# Exploring substitutions in a minibinder against a DUF4296 protein

The target is a DUF4296 domain-containing protein from Chitinophagaceae: MSKFRLVVILLFSLAACRSNSSKNGILVADSMKVVMWDMMRADEVYLRMTAKDSTAAKRKENIRLYEQVFAIHGITKKQFDSSYRYYASHPSDFKRLLDSLDTYATRERSRLFEKKYGEPK

The starting design is a 72-residue minibinder: QNRFERLFERFFSRFEERYGLKDGDDVKLVFKLLFNLFEDGEKNGKSPEEVERIFRLALEMARRILALRSDR

The predicted pose of the binder on its target:
Amino acid sequence: MSKFRLVVILLFSLAACRSNSSKNGILVADSMKVVMWDMMRADEVYLRMTAKDSTAAKRKENIRLYEQVFAIHGITKKQFDSSYRYYASHPSDFKRLLDSLDTYATRERSRLFEKKYGEPK
Amino acid sequence: QNRFERLFERFFSRFEERYGLKDGDDVKLVFKLLFNLFEDGEKNGKSPEEVERIFRLALEMARRILALRSDR
């Protein structure tokens, strides 16, 4: 029964090491990137939950997973929203953030594919 | 008409269909986001493929932001 929650917690283990040291409450790019990546992974978990249990959407399980990501990083929903608005209004900073996220996501997906269908690294 | 308007219509139509966006603030958020990323891509000589990849990442995150807002 609690295996999904354990799996979600384990998926966030790398994020637990991040220090939140932003000025004026805005997350620095490295912290913001990891939070955004963890939210992307939370969505993947959520989609699997809804495929197995259609009531997961009614219970807003995606929102609960995002709140767990925020708690692990020691931030609030409001702080994340404010940080996103900051980057959205500063395109050079946002572009760098999204590039870093894209590179990381591509590497992680390749690693996961090799794990599932390929040889050990 | 121009490169940005064509990209915006393509990606925004798909995004709008998914979420049924009619709220002017949400439309402004998405437009501002994509325009800023397009300008930065043009300034730094990014390929069309790189710009489209960045658009997808930005839109995926906008979707999550909108979901968090609706939890109110």

All structures and binding effects described here are computed predictions, and none is an experimental finding.

The site is almost entirely helical. The binder's second helix lies against target Ala88, Pro91, Ser92, Phe94 and Lys95. Its third helix runs from target Leu98 and Asp102, past Met36, Tyr84 and Asp43, to a patch formed by Ile63, Tyr66, Phe70 and Lys77. Each trial makes substitutions in the binder and compares the result with the baseline, the best design so far.

## Trial 1: aspartate 40 to valine, alanine 67 to histidine

Binder Asp40 hydrogen-bonds to target Ser92 and rests against Lys95, while binder Ala67 only grazes target Asn62 and Ile63. Versus the baseline, the variant is probably a much weaker binder.

It cannot be placed reliably on the target, so its contacts are unknown. Valine cannot make the side-chain hydrogen bond, and histidine may crowd its neighbors; either could be responsible.

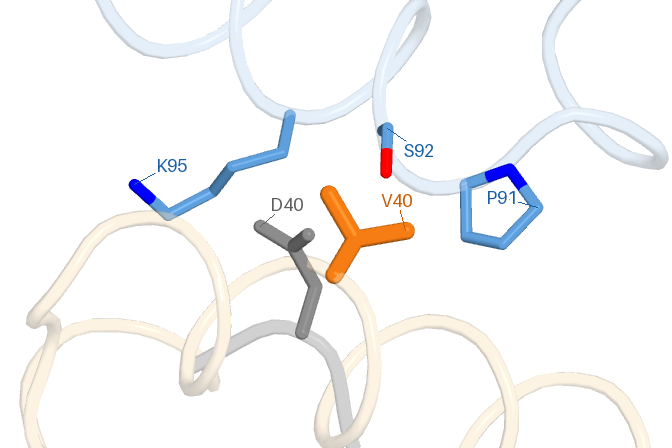
Aspartate 40 to valine, laid onto the baseline pose near target Pro91, Ser92 and Lys95, with the old side chain gray, the new one orange and target residues blue. Only one of the repeated predictions is pictured each time, with dashes for its possible hydrogen bonds; the text counts only contacts that most of the models share.

## Trial 2: leucine 33 to phenylalanine, leucine 68 to arginine

Binder Leu33 touches target Phe94. Binder Leu68 nestles among target Ile63, Tyr66, Phe70 and Lys77, and its backbone hydrogen-bonds to that lysine. What these substitutions produce is far weaker predicted binding.

No dependable pose emerges. Arginine plausibly suits this patch poorly, bringing a positive charge to nonpolar side chains and a lysine, though the phenylalanine may also contribute.

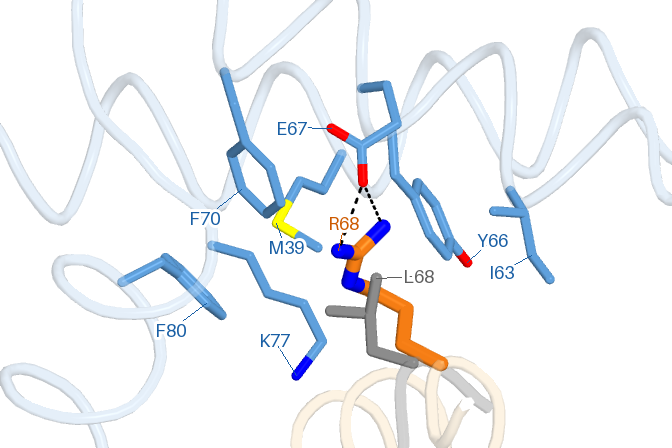
Leucine 68 to arginine, with target Ile63, Tyr66, Phe70 and Lys77.

## Trial 3: methionine 61 to valine, alanine 62 to glutamate

Midway along the third helix, binder Met61 lies against target Met36 and Tyr84, and binder Ala62 brushes the same tyrosine. Compared with the baseline, the prediction comes out far worse.

The variant's placement is uncertain. Valine is shorter than methionine and less favorable in a helix, while glutamate may put an unpaired charge beside the aromatic ring.

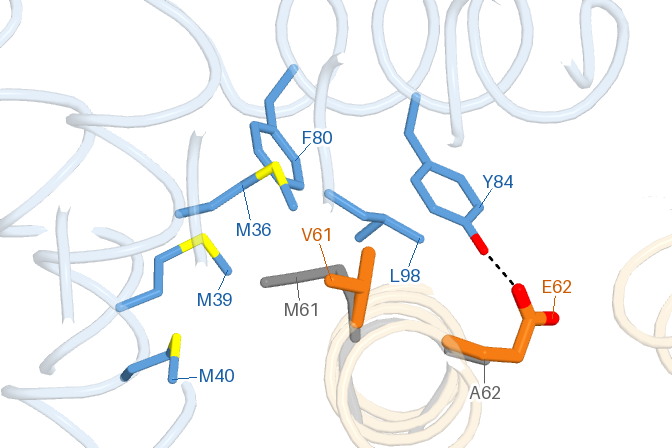
Methionine 61 to valine and alanine 62 to glutamate, with target Met36, Phe80 and Tyr84.

## Trial 4: isoleucine 54 to tyrosine, leucine 57 to asparagine, arginine 64 to tyrosine, leucine 68 to threonine

Binder Ile54 meets target Lys95 and Leu98, and binder Leu57 meets target Asp102. Binder Arg64, one turn from Leu68, lies along target Met39, Met40 and Tyr66 and forms a salt bridge with Asp43. All four are changed, and the expected outcome is a steep decline in binding.

The new contacts cannot be established. Removing a salt bridge while reshaping nonpolar contacts along the helix probably costs too much at once.

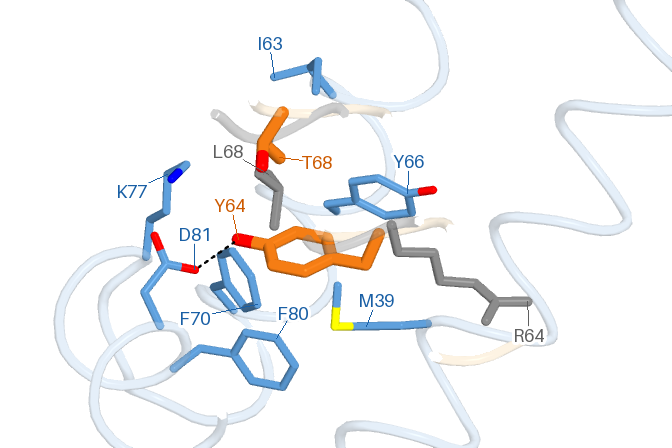
Arginine 64 to tyrosine and leucine 68 to threonine, with target Met39, Ile63, Tyr66 and Phe70.

## Trial 5: glutamate 60 to alanine, leucine 68 to isoleucine

Binder Glu60 has no lasting contact with the target, whereas binder Leu68 occupies the patch around target Tyr66 and Phe70. The variant's predicted grip loosens.

Its pose is unresolved. Isoleucine is as nonpolar as leucine but branches closer to the backbone, so shape may matter here. The loss of Glu60 could also act indirectly.

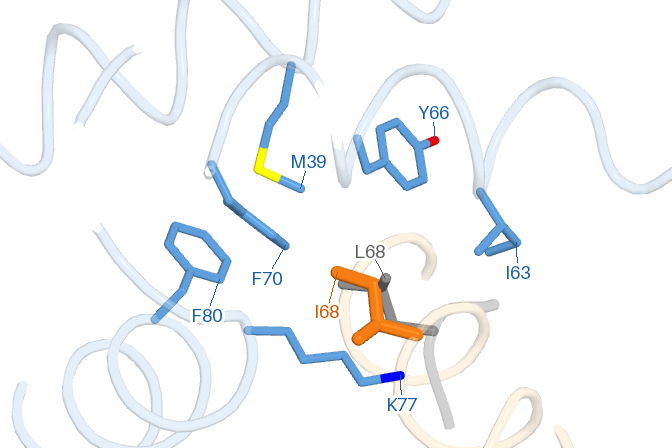
Leucine 68 to isoleucine, with target Ile63, Tyr66 and Phe70.

## Trial 6: leucine 37 to isoleucine, leucine 68 to methionine

Binder Leu37 sits against target Phe94, Lys95 and Leu98, across the site from the patch that holds binder Leu68. Replacing both likely makes a looser binder than the baseline.

There is no trustworthy structure to explain this. Both substitutions preserve hydrophobicity, which suggests that at least one position prefers leucine's shape.

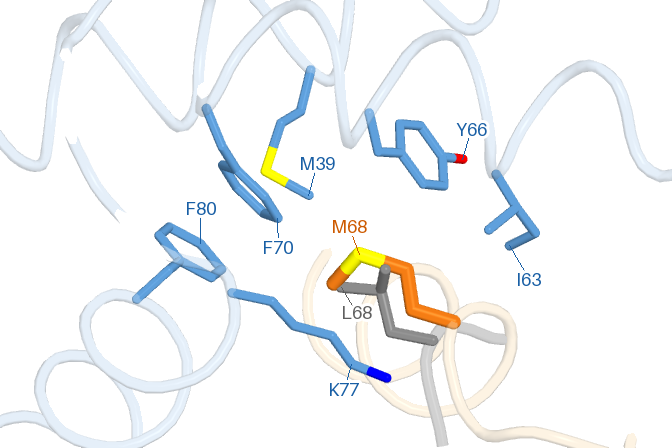
Leucine 68 to methionine, with target Tyr66, Phe70 and Lys77.

## Trial 7: alanine 58 to tryptophan, leucine 68 to lysine

Binder Ala58 lightly contacts target Tyr84 and Leu98, and binder Leu68 covers the nonpolar patch beside target Lys77. Versus the baseline, this variant is probably much the weaker binder.

It finds no convincing position. Tryptophan may be too large for the gap between the helices, and the new lysine would face a like charge.

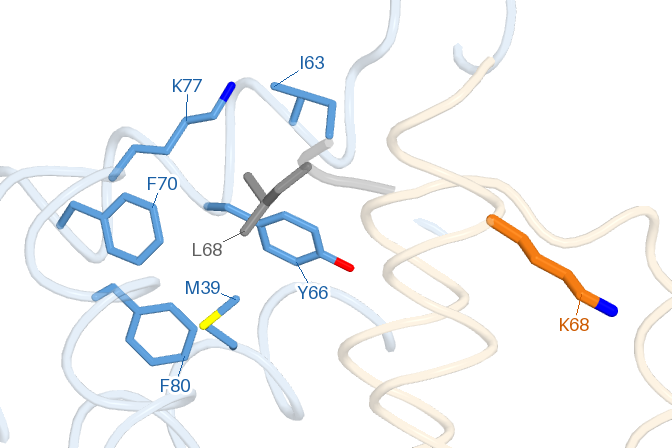
Leucine 68 to lysine, laid onto the baseline pose near target Tyr66, Phe70 and Lys77.

## Trial 8: leucine 37 to aspartate, leucine 57 to lysine

Binder Leu37 touches target Phe94, Lys95 and Leu98, while binder Leu57 leans on target Asp102. What the two charges produce is much weaker modelled binding.

Each could in principle meet an opposite charge, but no reliable pose supports this. Losing nonpolar contact and stripping water from charged groups may outweigh any attraction. The starting design remains the baseline.

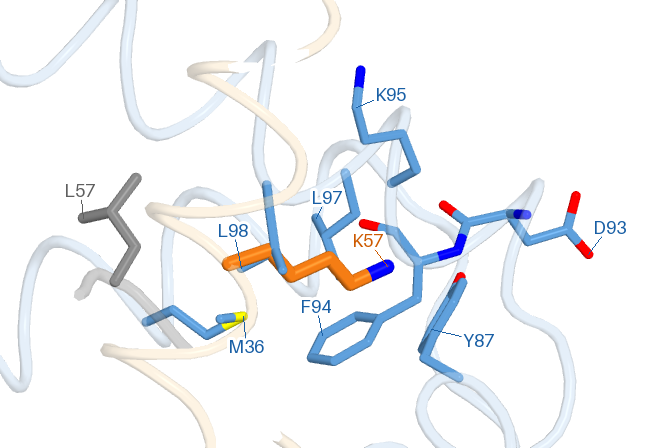
Leucine 57 to lysine, laid onto the baseline pose with target Phe94, Lys95 and Leu98.

## Trial 9: methionine 61 to glutamine, arginine 72 to glutamate

Binder Met61 contacts target Met36 and Tyr84, while Arg72, at the binder's end, has no consistent partner. Against the baseline, predicted binding comes out far better.

Binder Gln61 keeps the contact with target Met36, and binder Glu72 just reaches target Lys77. These contacts hardly explain so large a gain. Glutamine may offer a similar reach with a better fit, or the charge reversal may suit the nearby lysine. Both substitutions enter the new baseline.

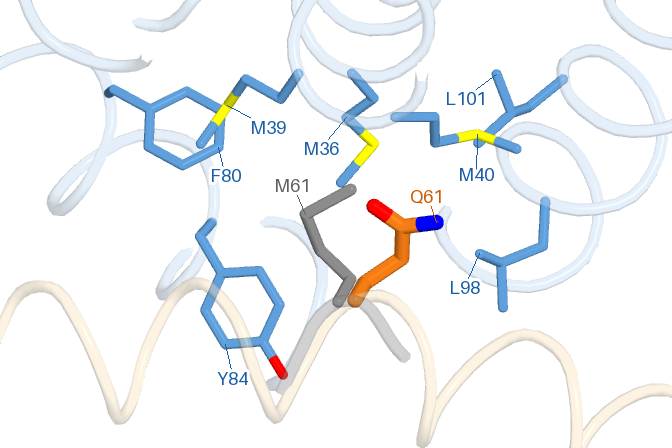
Methionine 61 to glutamine, with target Met36, Met40 and Tyr84.

## Trial 10: glutamine 1 to methionine, leucine 33 to valine, glutamate 50 to aspartate, alanine 62 to leucine

Binder Gln1 has no stable contact, and Leu33 now touches target Ala88 and Phe94. Binder Glu50 forms a salt bridge with target Lys95 near Asp99, and binder Ala62 skims target Tyr84. With these changes made, the computed outcome is an improvement.

Binder Val33 and Leu62 both press on target Tyr84, while binder Asp50 keeps the bridge and Met1 stays unengaged. Hydrogen bonds appear from binder Lys32 to target Ser89 and from the binder's Ala58 backbone to target Tyr84, although the one to target Lys77 disappears. Better enclosure of the tyrosine is a plausible reason, but no substitution is tested alone. All four carry forward.

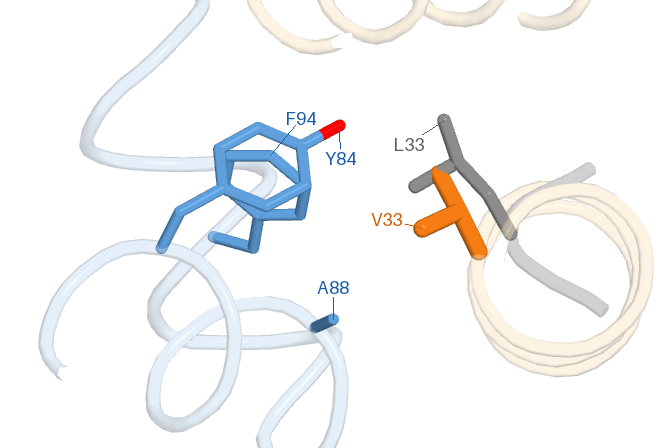
Leucine 33 to valine, with target Tyr84, Ala88 and Phe94.

## Trial 11: lysine 46 to aspartate, isoleucine 65 to valine

Lys46, in a binder loop, sits near the like charge of target Lys95. Binder Ile65 rests on target Phe80 and Tyr84. The predicted grip neither tightens nor loosens appreciably.

Binder Asp46 scarcely reaches the lysine, and Val65 keeps only target Tyr84. Binder Leu68 picks up target Phe80, perhaps compensating for the shorter side chain. The baseline is kept.

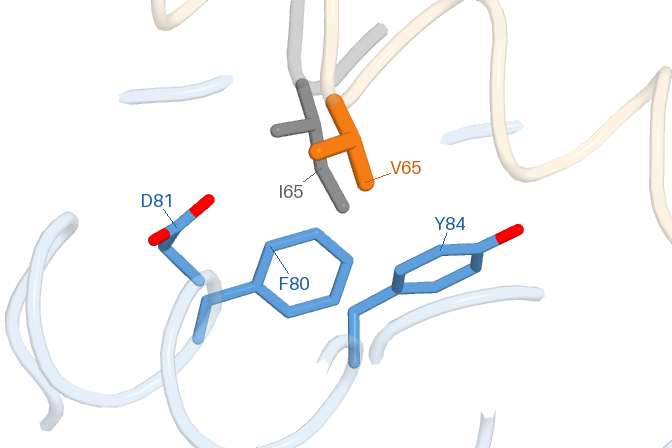
Isoleucine 65 to valine, with target Phe80, Asp81 and Tyr84.

## Trial 12: valine 33 to phenylalanine, lysine 46 to glutamine, glutamine 61 to phenylalanine, aspartate 71 to tryptophan

Binder Val33 and Gln61 share target Tyr84, with Gln61 also on target Met36. Binder Lys46 lies near target Lys95, and binder Asp71 pairs with target Lys60. These substitutions likely make a far looser binder.

Binder Phe33 spreads over target Pro91, Phe94, Lys95 and Leu98, and binder Phe61 adds target Met39, Met40 and Phe80. However, binder Trp71 cannot keep the salt bridge, and the hydrogen bonds to target Ser89 and Ala88 vanish. The added bulk may shift the second helix off its polar partners.

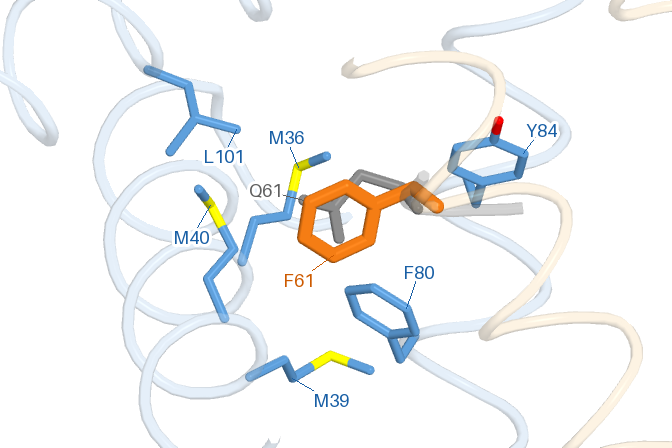
Glutamine 61 to phenylalanine, with target Met36, Met39, Met40, Phe80 and Tyr84.

## Trial 13: isoleucine 65 to methionine, alanine 67 to isoleucine

Binder Ile65 contacts target Phe80 and Tyr84, while binder Ala67 lies at the fringe of target Asn62 and Ile63. Versus the baseline, the variant is probably a far weaker binder.

Binder Met65 extends to target Asp81, and binder Ile67 settles on target Ile63. Meanwhile, binder Lys32 and Val33 lose target Ser89 and Tyr84, respectively. Larger side chains on one helix seem to disturb the seating of the other.

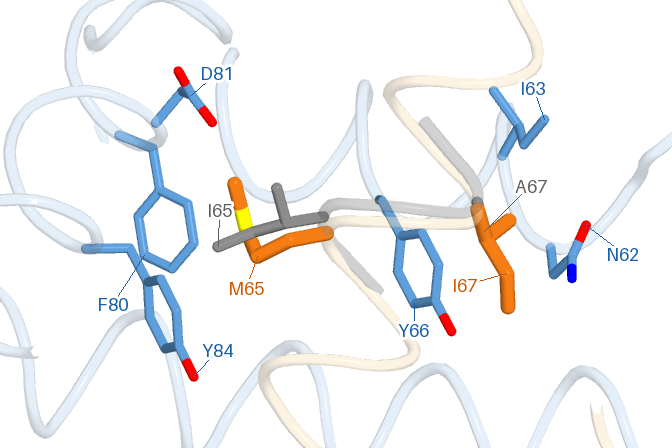
Isoleucine 65 to methionine and alanine 67 to isoleucine, with target Ile63, Phe80, Asp81 and Tyr84.

## Trial 14: lysine 32 to tyrosine, valine 33 to alanine, arginine 53 to histidine, serine 70 to alanine

Binder Lys32 and Val33 engage target Ser89 and Tyr84. Binder Arg53 forms salt bridges with target Asp99 and Asp102, and binder Ser70 grazes target Lys60. What this set produces is much weaker predicted binding.

Binder Tyr32 and Ala70 have no lasting partners, and Ala33 moves to target Phe94. Binder His53 hydrogen-bonds to target Asp102 but, being shorter and mostly neutral, replaces neither bridge. The lost polar pairings probably contribute to the decline.

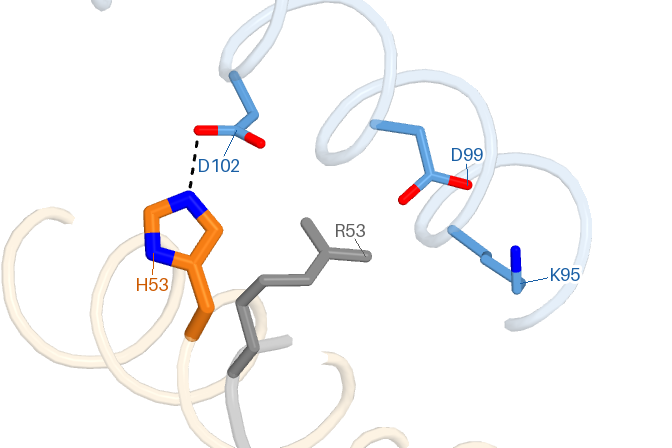
Arginine 53 to histidine, with target Lys95, Asp99 and Asp102.

## Trial 15: aspartate 50 to asparagine, arginine 53 to asparagine, arginine 64 to glutamine, leucine 68 to methionine

Binder Asp50 pairs with target Lys95, Arg53 with target Asp99 and Asp102, and Arg64 with target Asp43. Binder Leu68 fills its nonpolar patch. Set against the baseline, the prediction is far worse.

No clear pose results. Neutral amides can hydrogen-bond but cannot form salt bridges, so lost charge pairing is a likely cause, alongside the altered shape at position 68.

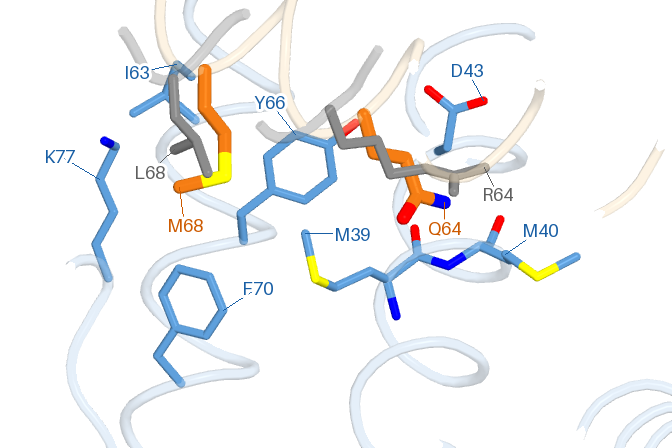
Leucine 68 to methionine and arginine 64 to glutamine, with target Met39, Asp43, Tyr66 and Phe70.

## Trial 16: leucine 37 to aspartate, glutamate 60 to isoleucine, glutamine 61 to isoleucine, aspartate 71 to methionine

Binder Leu37 touches target Phe94, Gln61 touches target Met36 and Tyr84, and Asp71 bridges to target Lys60. Binder Glu60 has no regular partner. Once these are changed, the expected outcome is a sharp decline.

The arrangement is too uncertain to read. A charge beside target Phe94, a missing salt bridge and adjacent beta-branched residues in the helix could each do harm.

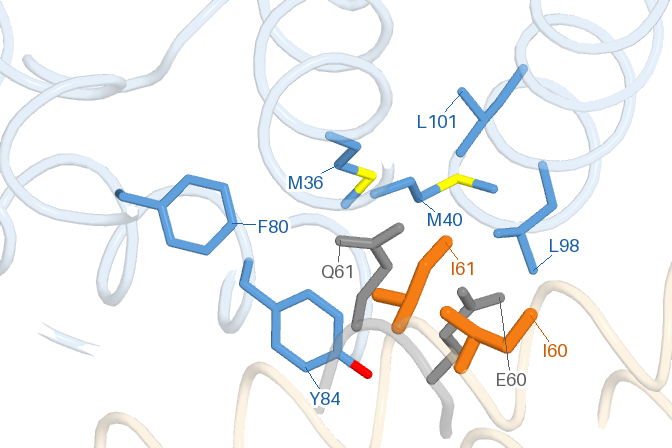
Glutamine 61 to isoleucine and glutamate 60 to isoleucine, with target Met36, Met40 and Tyr84.

## Trial 17: leucine 34 to valine, aspartate 40 to histidine

Binder Leu34 makes no persistent target contact, while Asp40 touches target Pro91 and hydrogen-bonds to Ser92. The modelled grip loosens greatly.

Binder His40 finds no stable partner, and binder Lys32 and Val33 leave target Ser89 and Tyr84. As with valine earlier, removing the aspartate may release a polar anchor, although Val34 could also alter the binder's own packing.

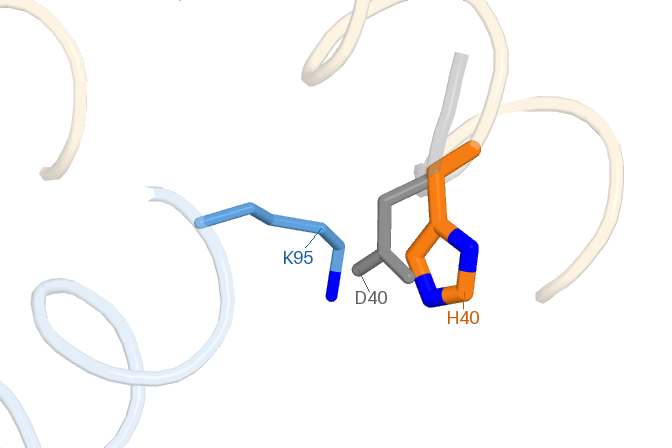
Aspartate 40 to histidine near target Lys95, with the old binder laid onto the new pose.

## Trial 18: asparagine 36 to leucine, glutamate 60 to aspartate, serine 70 to arginine, aspartate 71 to alanine

Binder Asn36 hydrogen-bonds to the backbone of target Ala88 and touches Pro91. Binder Asp71 pairs with target Lys60, which binder Ser70 only brushes, and binder Glu60 is unengaged. Together, the substitutions likely make a much looser binder.

Binder Leu36 touches target Pro91 and binder Ala71 touches target Ile63, but both polar links are gone, and binder Asp60 and Arg70 add no steady contact. Binder Lys32 and Val33 again lose their partners, suggesting a shifted second helix. The baseline stands.

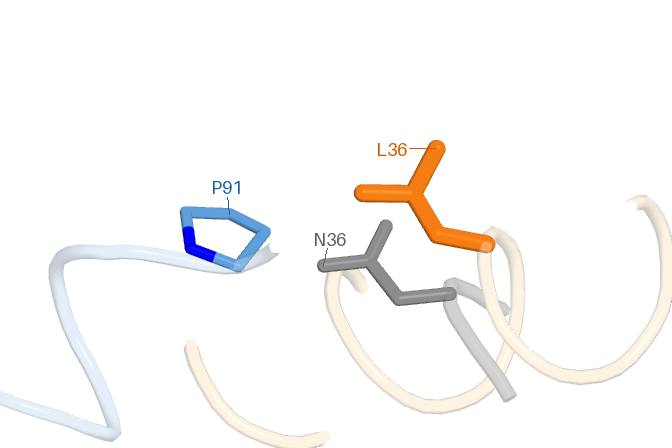
Asparagine 36 to leucine near target Pro91, with the old binder laid onto the new pose.

## What this target wants from a binder

The best design is the one from trial 10: MNRFERLFERFFSRFEERYGLKDGDDVKLVFKVLFNLFEDGEKNGKSPEDVERIFRLALEQLRRILALRSDE

It carries Met1, Val33, Asp50, Gln61, Leu62 and Glu72, and is predicted to bind far better than the starting design.

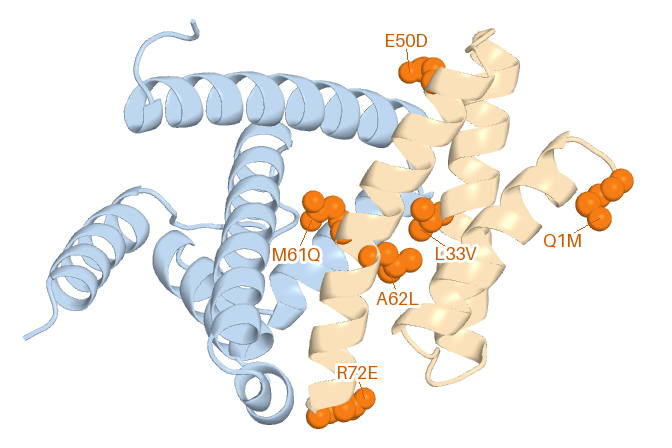
The whole final complex, with the target pale blue, the binder pale orange and side chains that differ from the start as orange spheres.

Because substitutions always come in groups, preferences at single positions are inferences. The predictions favor medium-sized nonpolar side chains at the center: binder Val33, Leu62 and Ile65 around target Tyr84, Leu37 on target Phe94, Ile54 and Leu57 on target Leu98, and Leu68 by target Tyr66 and Phe70. Valine appears tolerable at binder position 65, while alanine seems to suit 58 and 67. Binder Gln61 and Glu72 together bring the largest predicted gain.

Around that center, the predictions favor matched polar partners. Binder Lys32, Asn36 and Asp40 hydrogen-bond to target Ser89, Ala88 and Ser92, respectively. Binder Asp50 and Asp71 pair with target lysines, and binder Arg53 and Arg64 with target aspartates.

The predictions disfavor replacing binder Leu68, putting charges in place of the interface leucines, neutralizing the salt bridges, and adding bulk that gains nonpolar contact at the expense of the second helix's hydrogen bonds.